# Side-chain swaps in a minibinder against a DUF309 protein

A tryptophan flanked by charged side chains stands out on the helical face of this target, a DUF309 domain-containing protein from Chloroflexota.

Target sequence: MDHYLEGIRLFNAGEYWHAHEEWEWCWRRSSEPEATFYKGIIQAAAALEKWKRGQPRGMRLNYAKSRPKLVAVSPSMRGLDVADLIAAMDRFVAMGGPPAPTPRIVLDPPTAAALEAHIQTLQADPHHG

Starting 72-residue minibinder: GELEALAEAFREELEANLSPMDVLDSIEDIKKYSPEEREVLIEVAKEWIEKSGFSEAHKEEFLEALERVRKS

Here is the predicted structure of the unmutated complex.
Amino acid sequence: MDHYLEGIRLFNAGEYWHAHEEWEWCWRRSSEPEATFYKGIIQAAAALEKWKRGQPRGMRLNYAKSRPKLVAVSPSMRGLDVADLIAAMDRFVAMGGPPAPTPRIVLDPPTAAALEAHIQTLQADPHHG
Amino acid sequence: GELEALAEAFREELEANLSPMDVLDSIEDIKKYSPEEREVLIEVAKEWIEKSGFSEAHKEEFLEALERVRKS
Repeated sequence: MDHYLEGIRLFNAGEYWHAHEEWEWCWRRSSEPEATFYKGIIQAAAALEKWKRGQPRGMRLNYAKSRPKLVAVSPSMRGLDVADLIAAMDRFVAMGGPPAPTPRIVLDPPTAAALEAHIQTLQADPHHG
Repeated sequence: GELEALAEAFREELEANLSPMDVLDSIEDIKKYSPEEREVLIEVAKEWIEKSGFSEAHKEEFLEALERVRKS
């Protein structure tokens, strides 16, 4: 299981609780600078989960922790466009949700291809949901 | 005062956390405060952890992290 790519799939599907669980696995096995990166995206997912639960103060508090970590690993890490994520999150959090677009993770071409391959392995698993 | 406001803000931060990583991250952030502030925040965290709904294994992990902060 590629926990990093699975977290990305889940995040872009709006499954923020599960995304942050996958990335916590990554974080526990990481060293700097990737540990800061994982904390940043975990806390961005937590912010969006709080929003989804109708808890806008929780969204703001979690993103306030996330943002400086994401800035520290900007503009990109592990094929993830971190600068784009910051811009999307800034807009979404400042507006308190819609009509701001829900943030989506943008990947460089090689990582986007890896995500697609990851999705294909899930479709081959007889326990896929 | 300032310490009471800090304690209340930190308690609110802990209540917003969803996962063990978030709690551990908030605990690590205590290191960024003055010795007097750290002492207050450590006590807030200990009380919160004990009343939280996390598993005993996670609570043990959090308390171990707090002890590392105290010694740092």

All structures and binding effects here are computed, not measured. The binder meets that tryptophan, target Trp27, with helix 2, while helix 1, the loop after it and helix 4 also reach the target. Each candidate is one swap in the current lead, initially the starting design.

## E61Y

Tyrosine in place of binder Glu61, on helix 4, is disfavored by the calculation. The glutamate forms a salt bridge with target Arg28, which a neutral ring cannot replace. That loss is a plausible cause, though the candidate has no reliable pose.

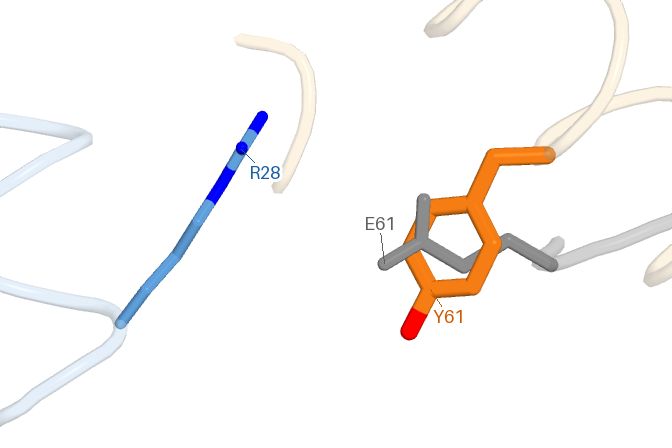
E61Y beside target Arg28, with the old side chain gray, the new one orange and the target blue. Here and below, any dashes link polar atoms that lie close in one sampled model; the text counts only contacts that most of the models share.

## P20N

Swapping binder Pro20 for asparagine leaves the prediction about level. This helix 2 position still rests against target Glu24 and now hydrogen-bonds to it. Losses elsewhere may cancel the gain, including the links from binder Asp25 to target Lys39 and Gln43. Proline stays.

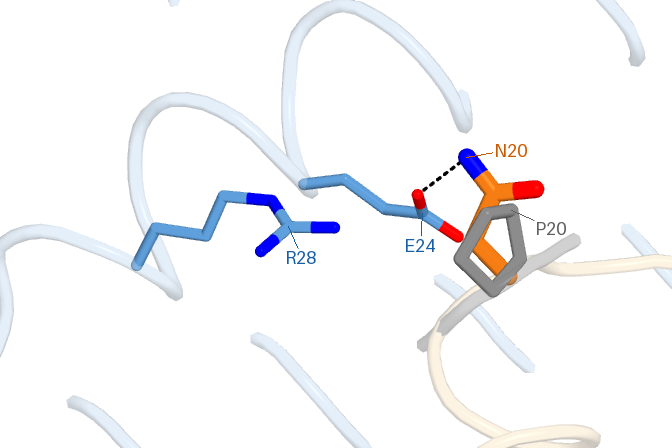
P20N with target Glu24 and Arg28.

## S26Q

Glutamine at binder Ser26, on helix 2, makes no real difference in silico and is not kept. Serine only grazes target Lys65, and the longer amide finds no lasting partner.

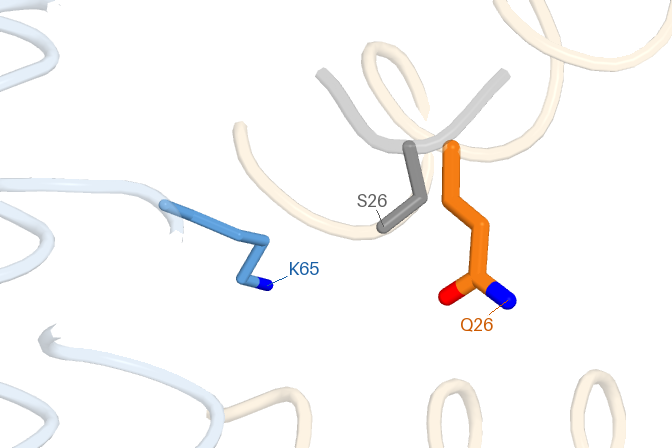
S26Q near target Lys65.

## D25N

Changing binder Asp25 to asparagine is expected to hurt. From helix 2, aspartate pairs with target Lys39 and Lys69 and hydrogen-bonds to Gln43. The candidate cannot be placed with confidence, but asparagine is nearly the same size, which points to the missing charge.

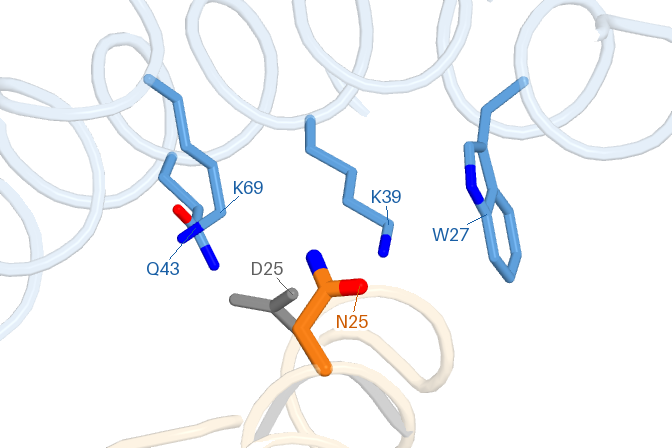
D25N laid onto the earlier design's pose, with target Trp27, Lys39, Gln43 and Lys69.

## L24K

With lysine replacing binder Leu24, the modelled interaction gets weaker. The helix 2 leucine only brushes target Trp27, and no dependable pose emerges for lysine. A positive charge near target Arg28 may be unwelcome.

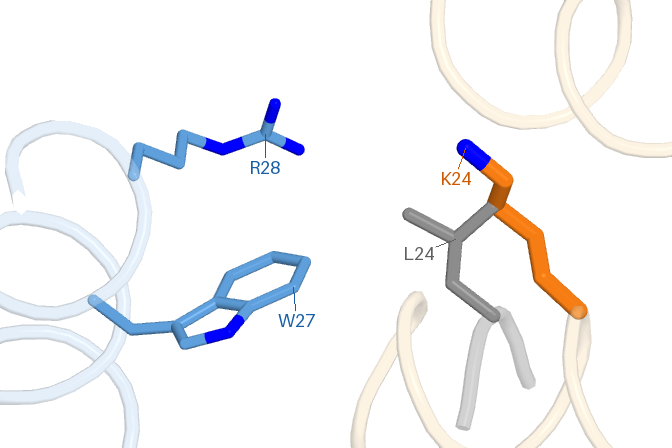
L24K beside target Trp27 and Arg28.

## D22L

Leucine at binder Asp22 is strongly favored by the calculation. On helix 2, aspartate only skims target Ile42, Gln43, Ala46 and their neighbors, whereas leucine settles against Ile42 and Gln43. The swap probably fills a partly nonpolar patch while avoiding the cost of stripping water from a carboxylate.

Binder Glu13 and Asp25 also gain salt bridges to target Lys65, which gives up its hydrogen bond with binder Asn17. This candidate becomes the current lead.

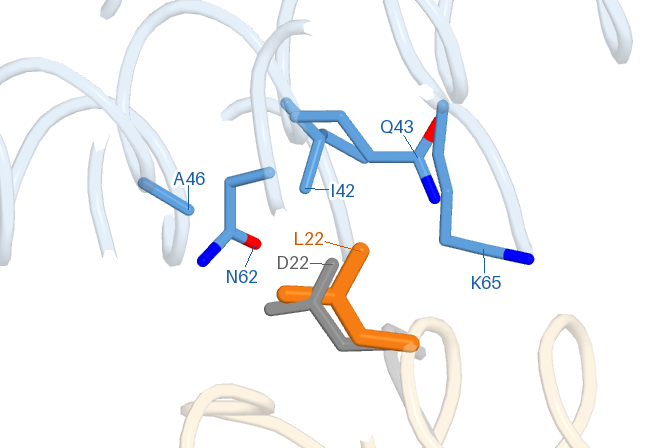
D22L among target Ile42, Gln43, Ala46, Asn62 and Lys65.

## D25E

Lengthening binder Asp25 to glutamate underperforms in silico. In the current lead, aspartate bridges target Lys39, Lys65 and Lys69. Glutamate keeps the hydrogen bond to target Gln43 but pairs only with Lys69, suggesting that the charge must be precisely placed.

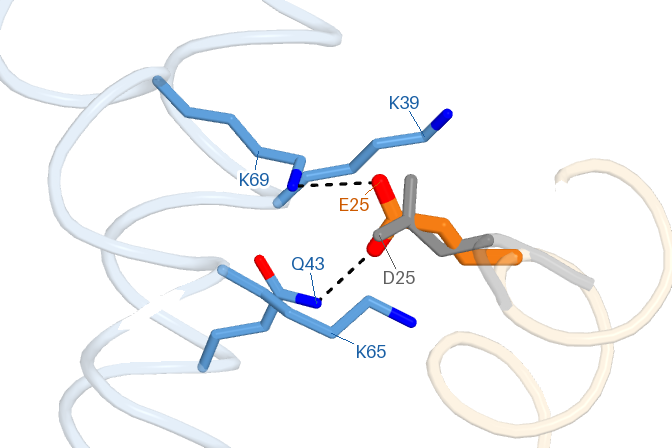
D25E with target Lys39, Gln43, Lys65 and Lys69.

## E13Y

Tyrosine at binder Glu13, on helix 1, weakens the modelled interaction. The ring lies against target Leu61 and Lys65, but the salt bridge to Lys65 is gone, and binder Glu12 loses touch with Leu61. The new packing apparently does not repay those losses.

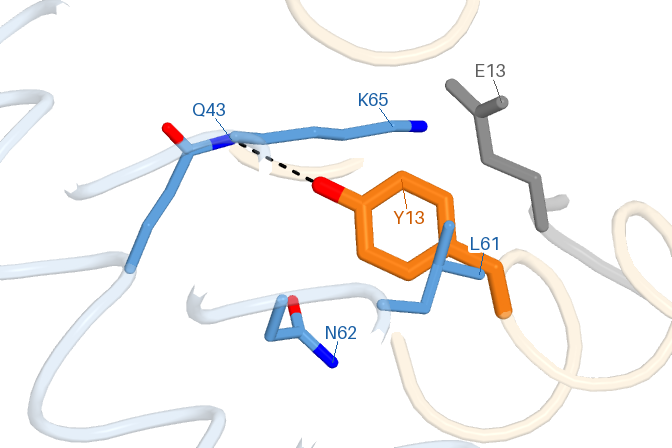
E13Y with target Gln43, Leu61, Asn62 and Lys65.

## D25S

The calculation heavily disfavors serine at binder Asp25. There is no trustworthy pose to inspect, but a short, neutral side chain is presumably a poor match for the target lysines that aspartate engages.

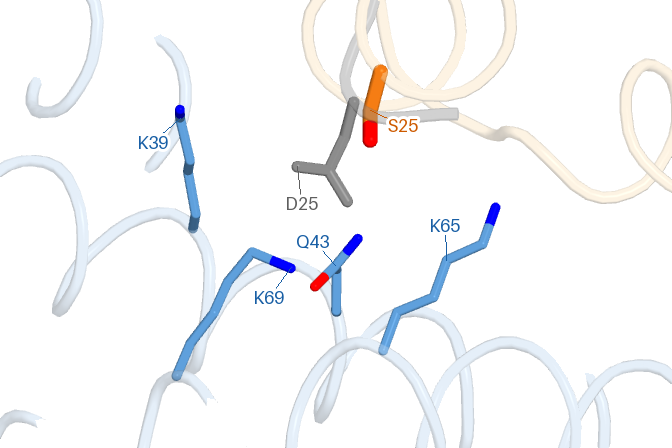
D25S near target Lys39, Gln43, Lys65 and Lys69.

## D29N

Asparagine in place of binder Asp29 is expected to hurt. Farther along helix 2, this aspartate also pairs with target Lys65, while the amide holds no stable contact. Again, charge seems to be the useful feature.

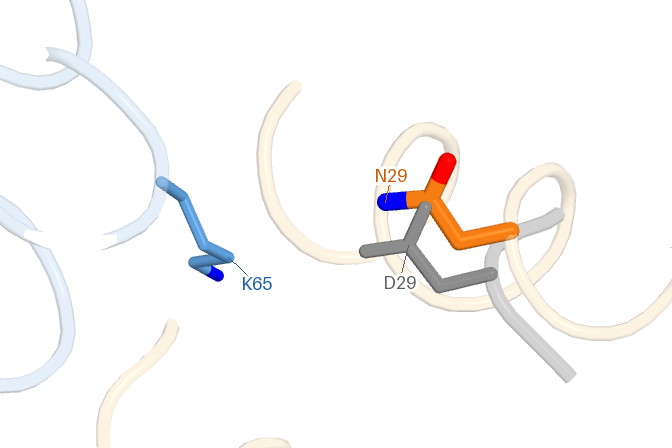
D29N beside target Lys65.

## L22F

Enlarging binder Leu22 to phenylalanine makes the modelled interaction much weaker. The ring still meets target Ile42 and Gln43 and adds Ala46. However, binder Met21 loses its backbone hydrogen bond to target Glu24, and binder Asp25 no longer leans on target Lys65. The bulk may shift helix 2, though the contacts alone do not explain so large a drop.

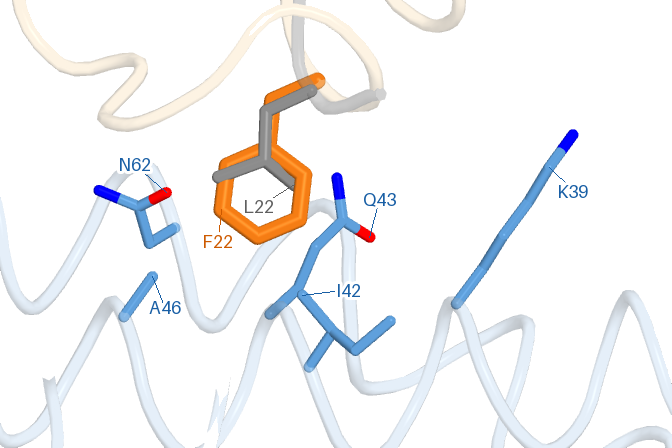
L22F among target Lys39, Ile42, Gln43, Ala46 and Asn62.

## S26V

Valine at binder Ser26 underperforms in silico. It sits more firmly against target Lys65 than serine does, and binder Ala16 regains a backbone hydrogen bond to target Lys50. These gains leave the result unexplained.

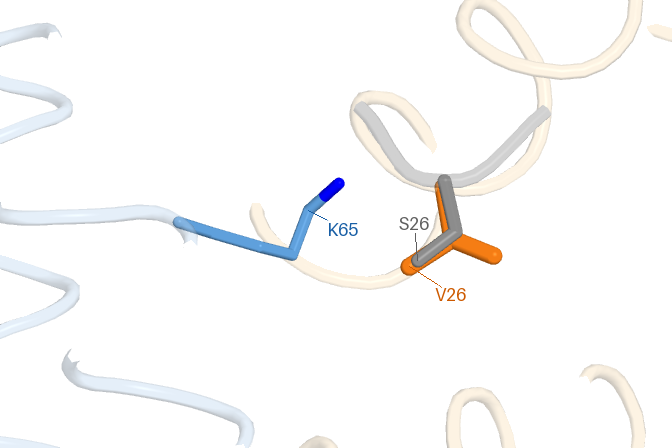
S26V next to target Lys65.

## E13K

Reversing the charge of binder Glu13 with lysine is sharply disfavored by the calculation. The side chain leaves target Lys65 and touches only Leu61. Lysine and tyrosine both forfeit the salt bridge, and added repulsion could explain the larger penalty here.

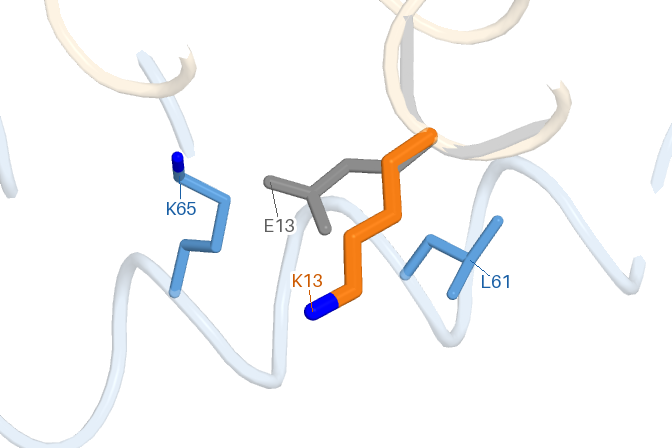
E13K with target Leu61 and Lys65.

## A16T

Threonine at binder Ala16, on helix 1, is roughly neutral in the calculation. Alanine touches target Leu61 and hydrogen-bonds through its backbone to Asn62, while threonine's backbone bonds to target Lys50 instead. The trade looks even, and alanine stays.

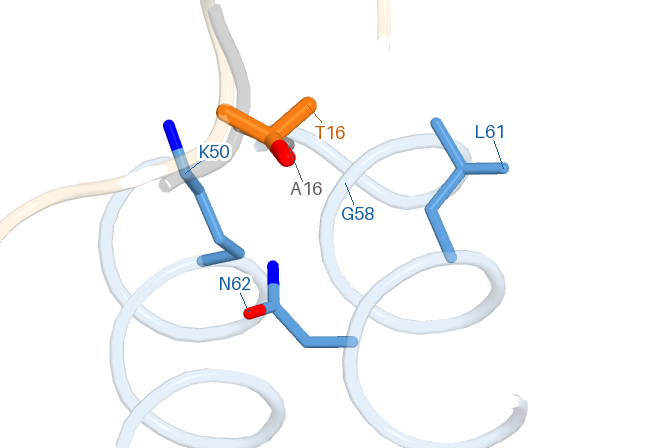
A16T near target Lys50, Gly58, Leu61 and Asn62.

## S19G

Trimming binder Ser19 to glycine is expected to help greatly. Neither residue makes much contact with target His20 or Glu24, but neighboring binder Leu18 now rests against His20. Other contacts lapse, including the backbone bond from binder Met21 to target Glu24.

The benefit is probably indirect: glycine allows backbone angles that other residues resist, which may let this loop settle better. The candidate becomes the current lead, with D22L retained.

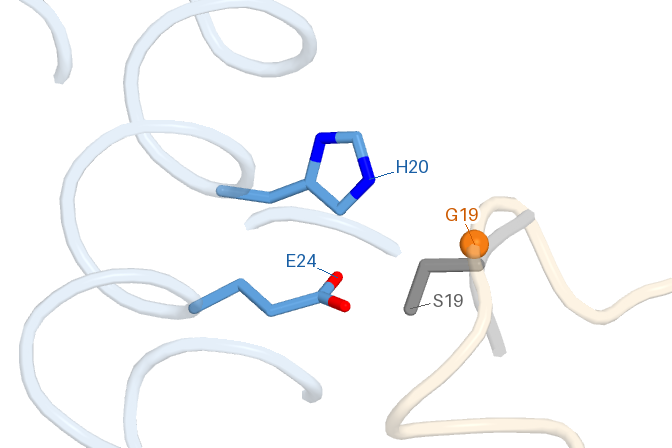
S19G beside target His20 and Glu24.

## A16D

Aspartate at binder Ala16 underperforms badly in silico. It gains a salt bridge and backbone hydrogen bond to target Lys50 but drops the bond to Asn62, and binder Leu18 parts from target His20. Threonine makes a similar backbone switch without penalty, so the charge or the disturbed loop is the likelier cause.

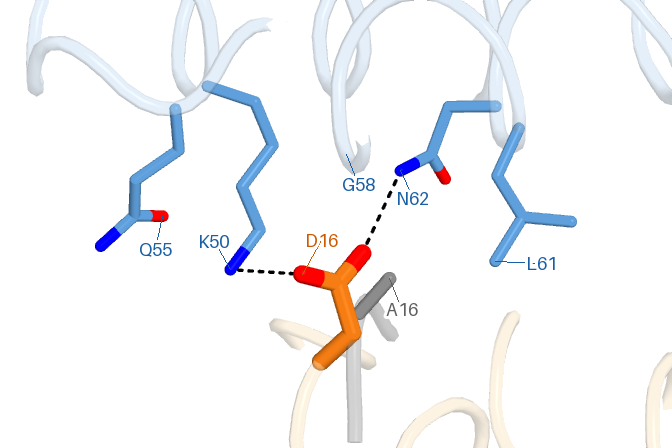
A16D with target Lys50, Gln55, Gly58, Leu61 and Asn62.

## D25E with Gly19 in place

Glutamate at binder Asp25 is disfavored by the calculation in this background too. It holds target Gln43, Lys65 and Lys69 but misses Lys39. Both glutamate candidates lose Lys39, suggesting that the shorter acid fits this cluster better.

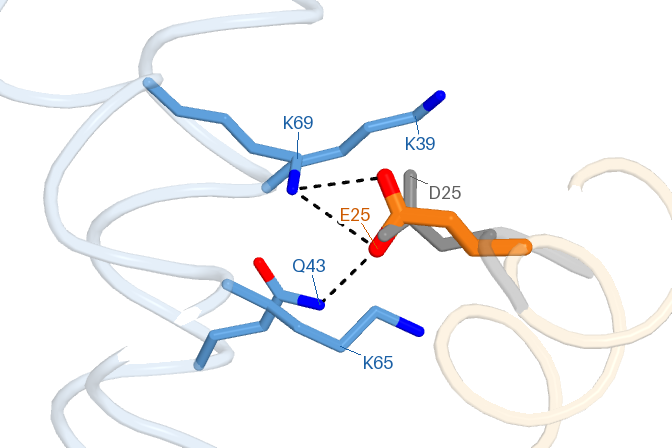
D25E among target Lys39, Gln43, Lys65 and Lys69.

## M21S

With serine replacing binder Met21 on helix 2, the modelled interaction gets stronger. Methionine lies across target Glu24, Trp27, Lys39 and Ile42. Serine gives up Ile42, stays against Trp27 and Lys39, and hydrogen-bonds to Glu24 through both backbone and hydroxyl. A small donor seems to suit these charged surroundings. Binder Asp25 loses its bond to target Gln43 but now nestles against Lys39. The swap is kept.

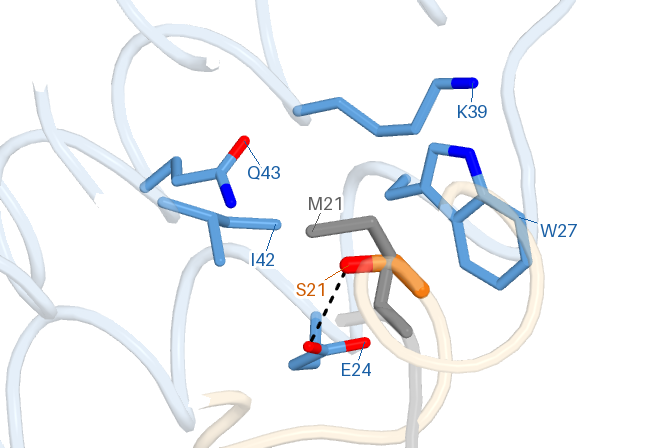
M21S with target Glu24, Trp27, Lys39, Ile42 and Gln43.

## D22L+S19G+M21S and what the target wants

The best design overall carries D22L+S19G+M21S. It far outperforms the start in silico, and its interface is predicted with confidence.

Final sequence: GELEALAEAFREELEANLGPSLVLDSIEDIKKYSPEEREVLIEVAKEWIEKSGFSEAHKEEFLEALERVRKS

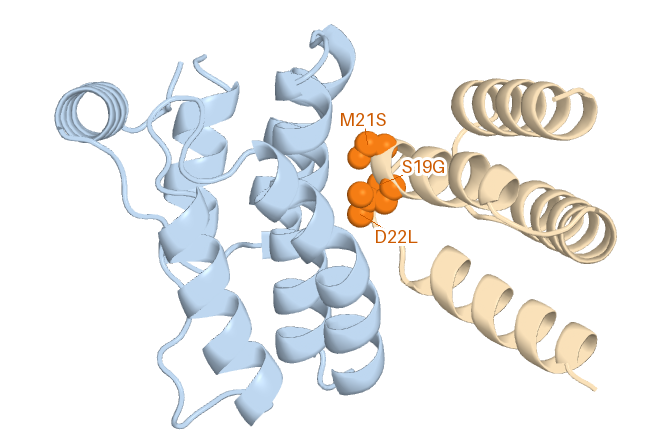
The final complex, with the target pale blue, the binder pale orange and the changed side chains as orange spheres.

The predictions favor acidic side chains facing the target's basic ones. Binder Asp25 sits among target Lys39, Lys65 and Lys69, where asparagine, serine and even glutamate fall short. Binder Glu13 and Asp29 also pair with Lys65, and binder Glu61 with target Arg28. Binder Glu12 bridges to target Arg57, though no swap tests it.

Between the charges, they favor leucine at binder position 22 against target Ile42 and Gln43, a small hydrogen-bond donor at 21 facing target Glu24, and glycine at 19, with binder Leu18 lying against target His20, Ala46 and Glu49.

They argue against neutralizing or reversing the tested salt-bridging acids, and against aspartate or phenylalanine at binder position 22, aspartate at 16, lysine at 24 and valine at 26. Several of those swaps add contacts and still lose, so the predictions favor matching charge and size over simply touching more of the target.